Student: A tryptophan on one helix stands out in this site on the target, an acylphosphatase from Atopobiaceae. The binder is a nanobody.

Target sequence: MFGLGRKKSTTTKAKRESRPLEPGTRRLRMRFRGEVQGVGFRWTSQLVADRVGCTGWVRNEDDGSVSMELQGTDDQISAWFGGLSGSYARFPIDYRIDEKEDIEPVEGESGFAVRYR

Starting nanobody: EVQLVESGGGLVQPGGSLRLSCAASGFTSSILGMGWFRQAPGQEREFVALIRTSNGSTDYSDSARGRFTISRDNAKNTVYLQMNSLKPEDTGVYFCAAFVPSPRVPYAFKAYWGQGTQVTVSS

In silico complex, binder last:
Amino acid sequence: MFGLGRKKSTTTKAKRESRPLEPGTRRLRMRFRGEVQGVGFRWTSQLVADRVGCTGWVRNEDDGSVSMELQGTDDQISAWFGGLSGSYARFPIDYRIDEKEDIEPVEGESGFAVRYR
Amino acid sequence: EVQLVESGGGLVQPGGSLRLSCAASGFTSSILGMGWFRQAPGQEREFVALIRTSNGSTDYSDSARGRFTISRDNAKNTVYLQMNSLKPEDTGVYFCAAFVPSPRVPYAFKAYWGQGTQVTVSS
Repeated sequence: MFGLGRKKSTTTKAKRESRPLEPGTRRLRMRFRGEVQGVGFRWTSQLVADRVGCTGWVRNEDDGSVSMELQGTDDQISAWFGGLSGSYARFPIDYRIDEKEDIEPVEGESGFAVRYR
Repeated sequence: EVQLVESGGGLVQPGGSLRLSCAASGFTSSILGMGWFRQAPGQEREFVALIRTSNGSTDYSDSARGRFTISRDNAKNTVYLQMNSLKPEDTGVYFCAAFVPSPRVPYAFKAYWGQGTQVTVSS
């Protein structure tokens, strides 16, 4: 039996399912506490992240906090924090970041998702 | 000039359904997203559902997820909230929101709000 599988034609779709990370990409794991549920925080985080080019996810926790993983270059992450803060300039919310640590970046992630569980 | 016009509120029995509509007009900036917030007497305005205009992705509050569906008609700049399995706890004024880029802060946005439509869920 000839298992001579020819990679025919489909080179146009032969790109990897994930792309290599940009150099300098970081991933932050964060926990936000305070006035962060019921105020559109997840949506704001997502909107700013998508406009900046960050990937990751955000989730409400049962204890009233918000968990997030945010991935991007230093410039993108800085812009994300600026955009988040700027979006609340007219409707300030009181929050603090109780956890903020670098974790391993995730290859092939696209977009910034709201998670429910 | 900027207007958000809600409609579709009303009185309904528990377990019932309502469909809210919000039409946006007069915006000179691109609308980045639209959604619904609600406010019960004596409480802060709380998030219900949001939809992005760029890709249609949605977000729901925990209380809305599974019962409410947000959708939009891009041709009309109109967003809808289908509310099923309504409970007395869903009672409140439902406000439409539209989000546009902030002119002052890169990547930030600002919100415009409608006047609200009353939803009452009562026996």

How do they meet?

Tutor: Every structure here is computed, as is every verdict on whether binding rises, falls or holds; nothing is measured. Numbering runs sequentially along each chain, without an antibody scheme. That tryptophan is target W43, and binder L50 and F99 lie against it. The nanobody's CDR3 loop also reaches across to a second helical stretch, around target G83 and G86. This design is our first baseline, and only an improvement replaces it.

Student: Evaluate L32A/R104L: better binder, worse binder, or equivalent?

Tutor: A worse binder, by prediction. L32 in CDR1 rests on target L47 and R51, while R104 in CDR3 has no lasting contact. The variant cannot be placed reliably on the target. Alanine may be too short to replace leucine, but the two mutations' effects cannot be separated.

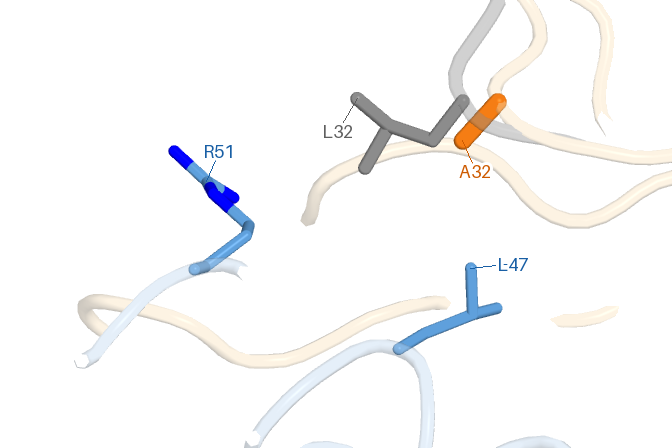
L32A is shown beside target L47 and R51, with the old side chain gray, the new one orange and target residues blue. The close-ups each come from a single predicted structure, whose polar contacts are dashed; a bond that most other predictions lack is treated as absent in the text.

Student: Is R52F favourable or unfavourable for binding?

Tutor: Unfavourable, as modelled. Binder R52 in CDR2 lies against target L47 and forms a salt bridge with target D50. Phenylalanine cannot pair with that charge, which may be why no convincing binding arrangement emerges.

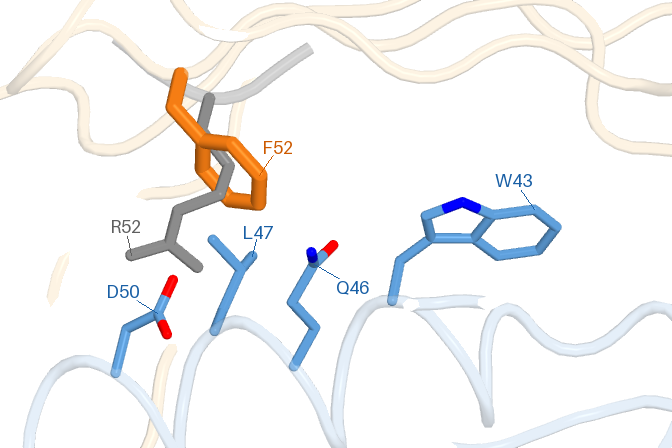
R52F is shown with target W43, Q46, L47 and D50.

Student: Weaker or stronger: the binder with P106T/Y107M?

Tutor: Much weaker, the prediction says. In CDR3, P106 only grazes target G83, but Y107 covers target R51, V52 and A79 and hydrogen-bonds to R51 through its backbone. The variant's placement is uncertain. Losing proline's rigidity, tyrosine's broad ring or both could be responsible.

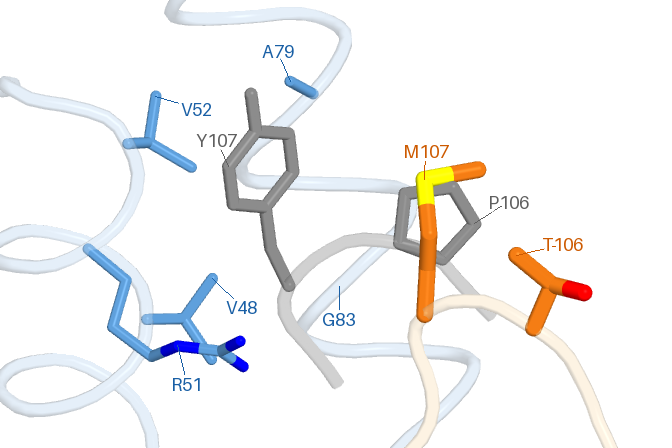
P106T/Y107M is overlaid on the baseline's pose near target R51, V52, A79 and G83.

Student: Does L50D make a better, worse or equivalent binder?

Tutor: A far worse one, computationally. L50 in CDR2 sits against target W43, and with aspartate there is no dependable pose. Burying a negative charge against that ring probably costs hydration while giving up hydrophobic contact.

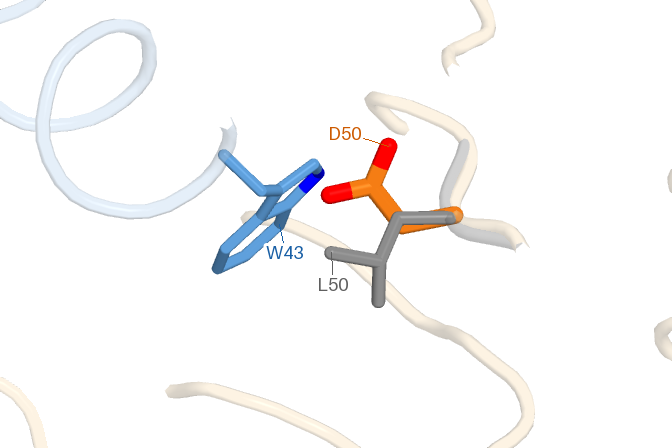
L50D is overlaid on the baseline's pose beside target W43.

Student: State whether L32I is favourable or unfavourable.

Tutor: Predicted to be unfavourable. Leucine reaches target L47 and R51, whereas the isoleucine variant has no clear placement. The two side chains match in size and are both hydrophobic, so shape seems to matter: isoleucine branches closer to the backbone.

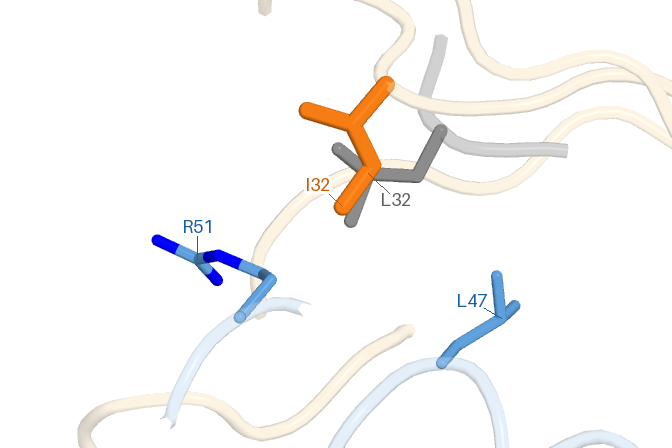
L32I is shown with target L47 and R51.

Student: Is the binder weaker or stronger with F99W/A108P?

Tutor: It is expected to be far weaker. In CDR3, F99 touches target W43, while A108 nestles against target G83, G86 and S87, its backbone hydrogen-bonded to target R51. No trustworthy pose remains. Proline could distort that close-fitting turn, though this pair alone cannot assign blame.

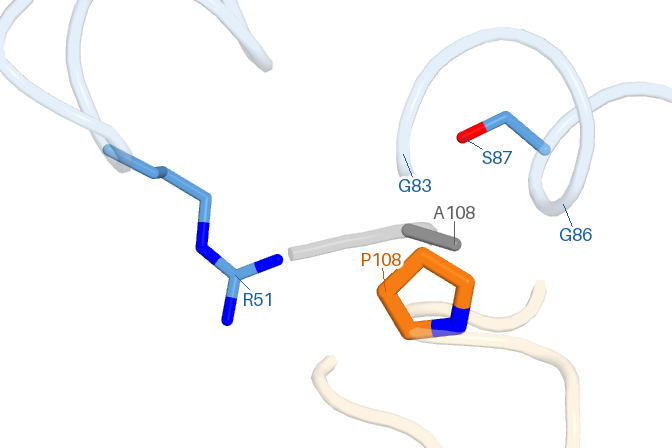
A108P is overlaid on the baseline's pose near target R51, G83, G86 and S87.

Student: Evaluate R52I: better, worse, or equivalent?

Tutor: Worse in the prediction, with the binder's position unresolved. Like phenylalanine, isoleucine offers hydrocarbon for target L47 but no partner for target D50. That suggests arginine's polar tip is useful.

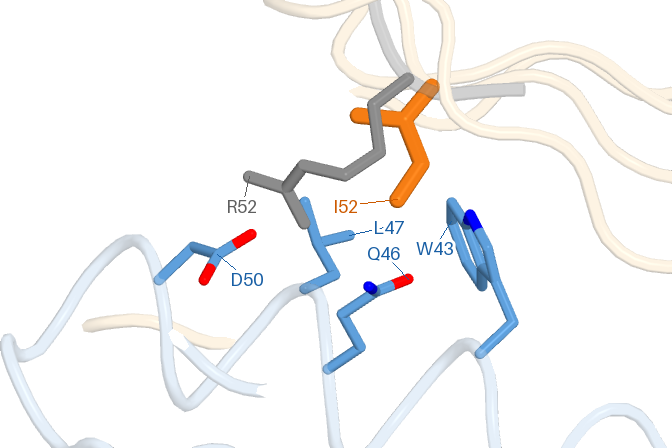
R52I is shown with target W43, Q46, L47 and D50.

Student: Would F99W/A111L be favourable or unfavourable?

Tutor: Strongly favourable, as computed, and it becomes the baseline. Where F99 meets only target W43, W99 spreads over target G40, W43, T44 and L47 and hydrogen-bonds to T44. Also in CDR3, A111 has no steady contact, and L111 just brushes target V39, G40 and Y88. Tryptophan's larger ring and NH donor look like the main gain, although neither mutation is tested alone. This also casts suspicion on proline in F99W/A108P.

The surroundings shift too. Binder F47 gains contact with target Y116, and binder D59 with target W43. Binder L32 leaves target R51, and binder R52 loses its salt bridge, now hydrogen-bonding to target Q46.

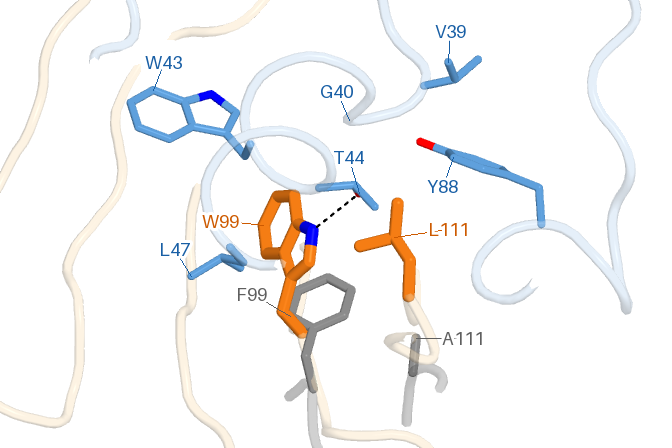
F99W/A111L is shown with target V39, G40, W43, T44, L47 and Y88.

Student: Weaker or stronger: that baseline with R52I/A108G?

Tutor: Weaker, by prediction. I52 gives up the hydrogen bond to target Q46 and scarcely reaches target L47. G108 retains the backbone bond to target R51 but loses alanine's fit against target G83, G86 and S87. Binder L111 settles onto target Y88, apparently without compensating. Either mutation could contribute.

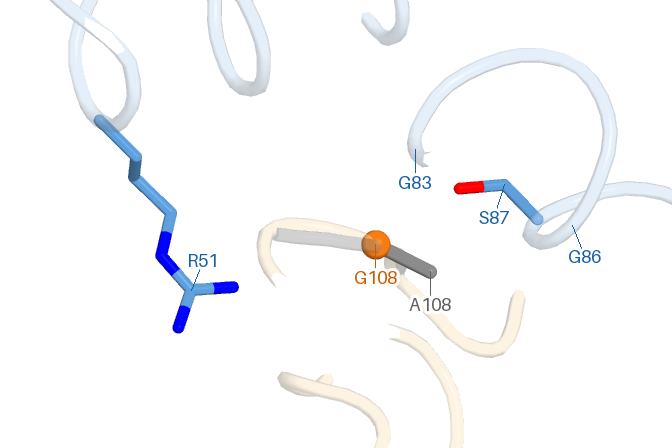
A108G is shown with target R51, G83, G86 and S87.

Student: Is the W99Y variant better, worse, or equivalent?

Tutor: Far worse, as modelled, and it cannot be positioned with confidence. Tyrosine is aromatic and can donate a hydrogen bond, but its ring is smaller and its donor sits elsewhere. It probably cannot both cover target W43 and L47 and bond to target T44.

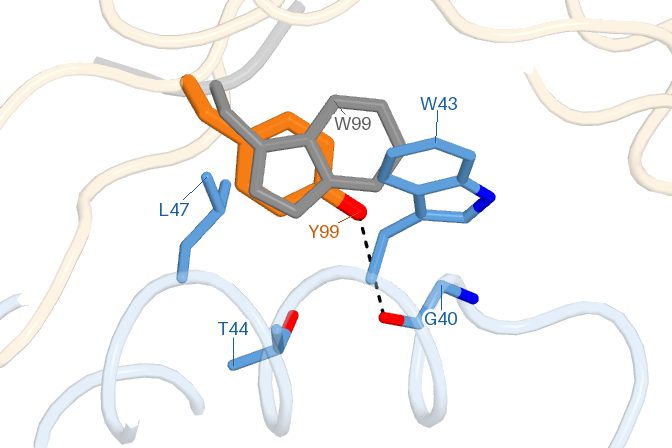
W99Y is shown with target G40, W43, T44 and L47.

Student: Favourable or unfavourable for binding: R52L?

Tutor: Unfavourable, according to the prediction. Leucine leans on target L47, but arginine's hydrogen bond to target Q46 is gone. The hydrophobic contact seems a poor exchange for the polar one.

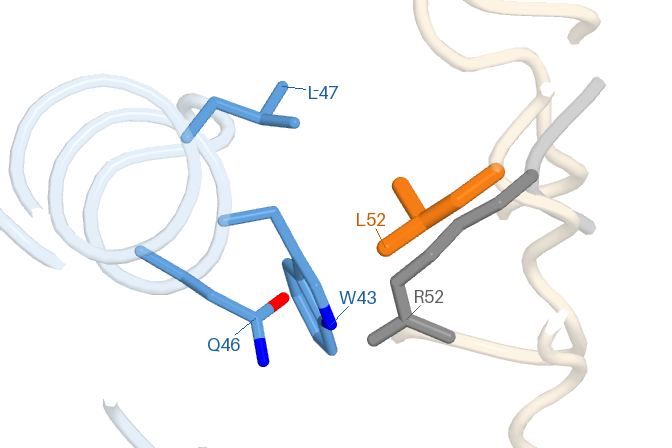
R52L is shown with target W43, Q46 and L47.

Student: Does W99Y/F109Y make binding weaker or stronger?

Tutor: Much weaker, computationally, with no reliable pose. Besides altering W99, this adds a hydroxyl to F109 in CDR3, which lies on target L47, V48 and R51 and bonds through its backbone to target S87. W99Y alone already causes a large drop, so we learn little about F109Y.

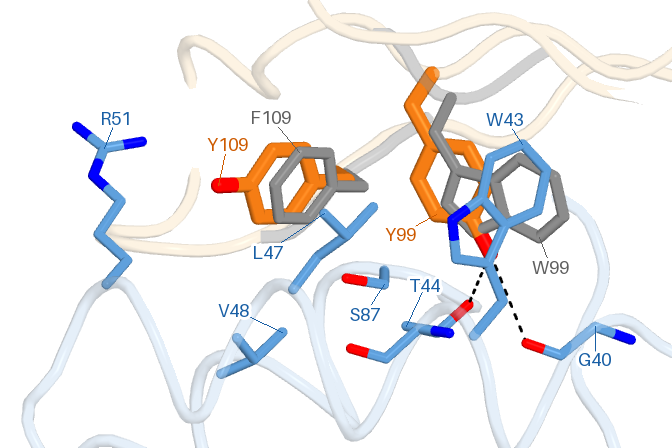
W99Y/F109Y is shown with target W43, T44, L47, V48, R51 and S87.

Student: Evaluate D59G: better binder, worse binder, or equivalent?

Tutor: A far worse binder is predicted. D59 in CDR2 touches target W43, while glycine makes no lasting contact. Binder W99 also loses target G40, and binder R52 switches from target Q46 to a salt bridge with target D50. Removing the side chain may uncover W43 and loosen the backbone, disturbing contacts farther away.

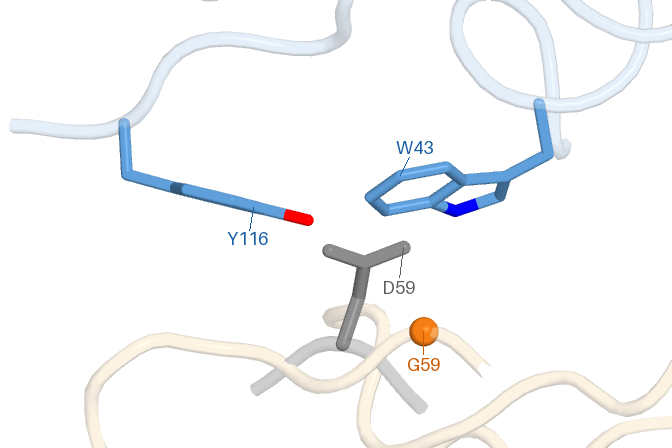
D59G is shown with target W43 and Y116.

Student: State whether W99S is favourable or unfavourable.

Tutor: Highly unfavourable in the model, and the variant has no settled placement. Serine can hydrogen-bond, but is presumably far too small to fill the space among target G40, W43, T44 and L47. As with tyrosine, having a donor does not appear sufficient.

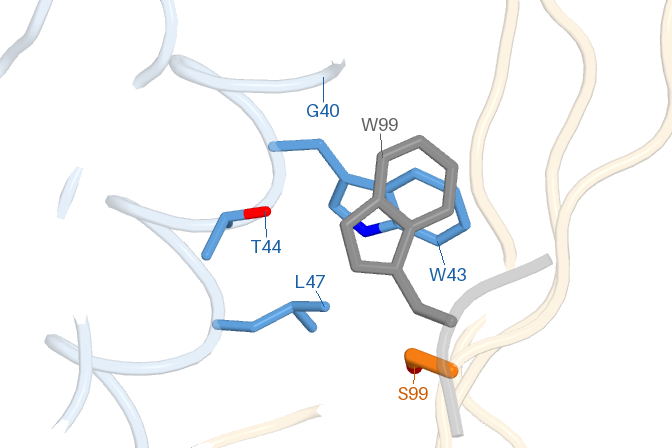
W99S is shown with target G40, W43, T44 and L47.

Student: Weaker or stronger with L50V/L111Q?

Tutor: Weaker, as computed. V50 still meets target W43, and Q111 lies against target Y88 in place of leucine's glancing contacts. Binder R52 even gains a salt bridge with target D50. These contacts do not explain the decline, and neither mutation is isolated.

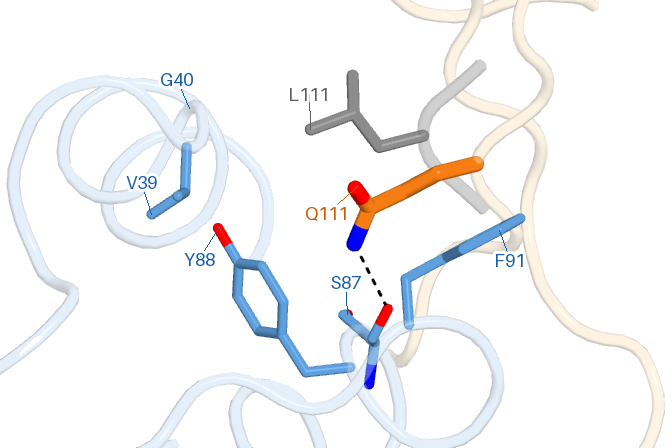
L111Q is shown with target V39, G40, S87, Y88 and F91.

Student: Does F109W give a better, worse or equivalent binder?

Tutor: It is expected to be far worse. Phenylalanine fits against target L47, V48 and R51, and with tryptophan no credible pose appears. The larger ring may crowd that helix and disrupt the backbone bond to target S87.

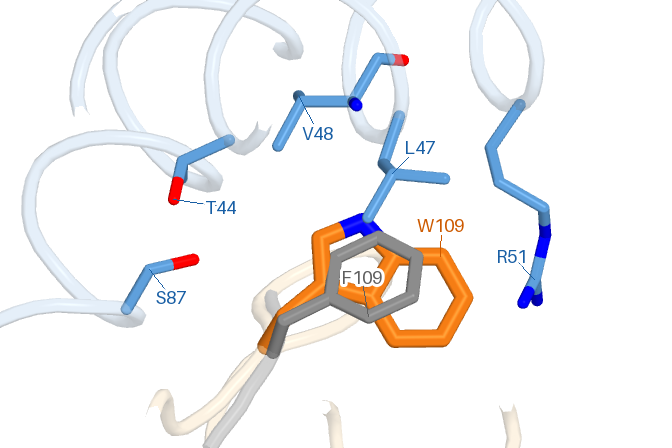
F109W is shown with target T44, L47, V48, R51 and S87.

Student: Is R52M favourable or unfavourable?

Tutor: Unfavourable, by prediction. Methionine contacts target L47 instead of bonding to target Q46, although binder D59 gains a hydrogen bond to target Y116. Even a long, flexible replacement falls short, again pointing to arginine's charged, hydrogen-bonding end.

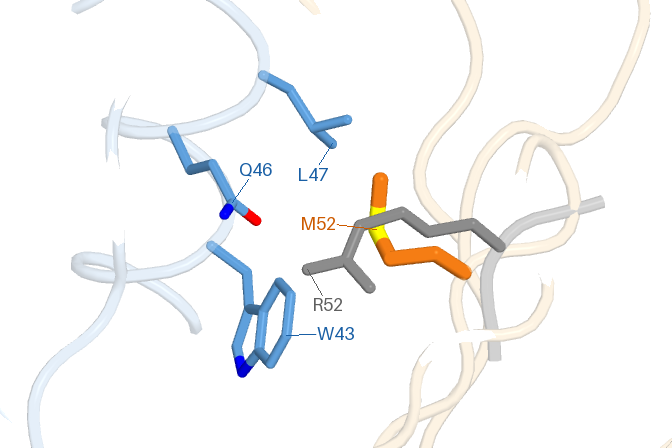
R52M is shown with target W43, Q46 and L47.

Student: Weaker or stronger: the binder with Y107D?

Tutor: Stronger, as modelled, so Y107D joins the baseline. Aspartate gives up tyrosine's contact with target A79, but stays against target R51 and V52 and adds a salt bridge to R51. Charge pairing plausibly outweighs the lost surface, so an aromatic ring seems dispensable here. Elsewhere, binder L32 gains target L47, binder F37 moves from target G40 to W43, and binder D59 trades its packing against W43 for a hydrogen bond to target Y116.

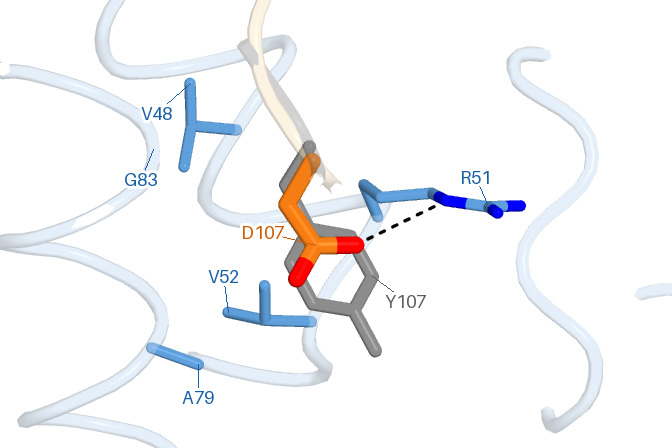
Y107D is shown with target V48, R51, V52, A79 and G83.

Student: Evaluate K110I: better, worse, or equivalent?

Tutor: Better, the prediction says, and it is kept. K110 in CDR3 holds a positive charge near target R90, whereas isoleucine rests against target S87, R90 and F91. It likely both removes repulsion and adds hydrophobic contact. Binder Y112 also gains target F91, and binder F37 regains target G40.

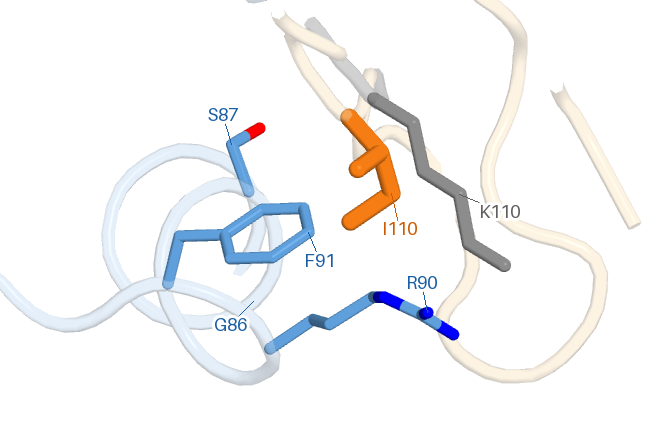
K110I is shown with target G86, S87, R90 and F91.

Student: Which design comes out best overall?

Tutor: The one carrying F99W/Y107D/K110I/A111L. It is predicted to bind far better than the start, with a confidently modelled interface.

Its sequence: EVQLVESGGGLVQPGGSLRLSCAASGFTSSILGMGWFRQAPGQEREFVALIRTSNGSTDYSDSARGRFTISRDNAKNTVYLQMNSLKPEDTGVYFCAAWVPSPRVPDAFILYWGQGTQVTVSS

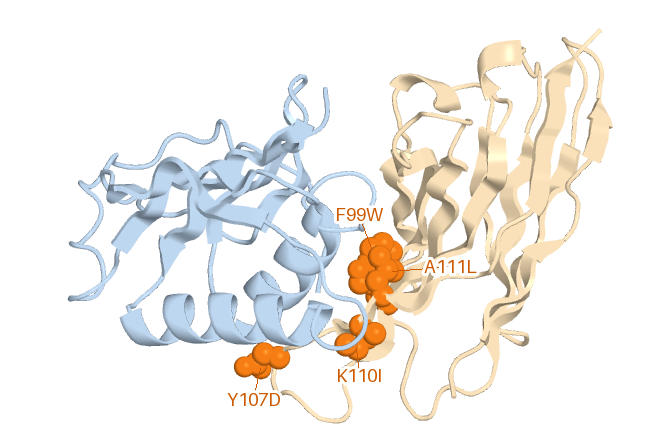
The whole final complex is shown with the target pale blue, the binder pale orange and the side chains that differ from the start as orange spheres.

Student: What does this target want from a binder?

Tutor: The predictions favour surrounding target W43 with hydrophobic side chains: binder F37 and F47 from the framework, L50, and W99, which also hydrogen-bonds to target T44. They favour polar partners alongside, with binder R52 bonding to target Q46, binder D59 to target W43 and Y116, and binder D107 pairing with target R51.

Elsewhere on the binder, they prefer leucine at 32 and phenylalanine at 109 against target L47, a small alanine at 108 against the target's helical glycines, and an uncharged, hydrophobic residue at 110 beside target R90 and F91. Binder L111 is carried along, but its own contribution is unresolved.

They argue against aspartate at binder position 50, hydrophobic replacements at 52, glycine at 59, smaller residues at 99, a larger ring at 109 and positive charge facing target R90. Proline and glycine at 108 are suspect, though seen only in paired mutations. Even isoleucine for leucine at 32 lowers predicted binding, so each side chain's shape appears to matter along with its chemistry.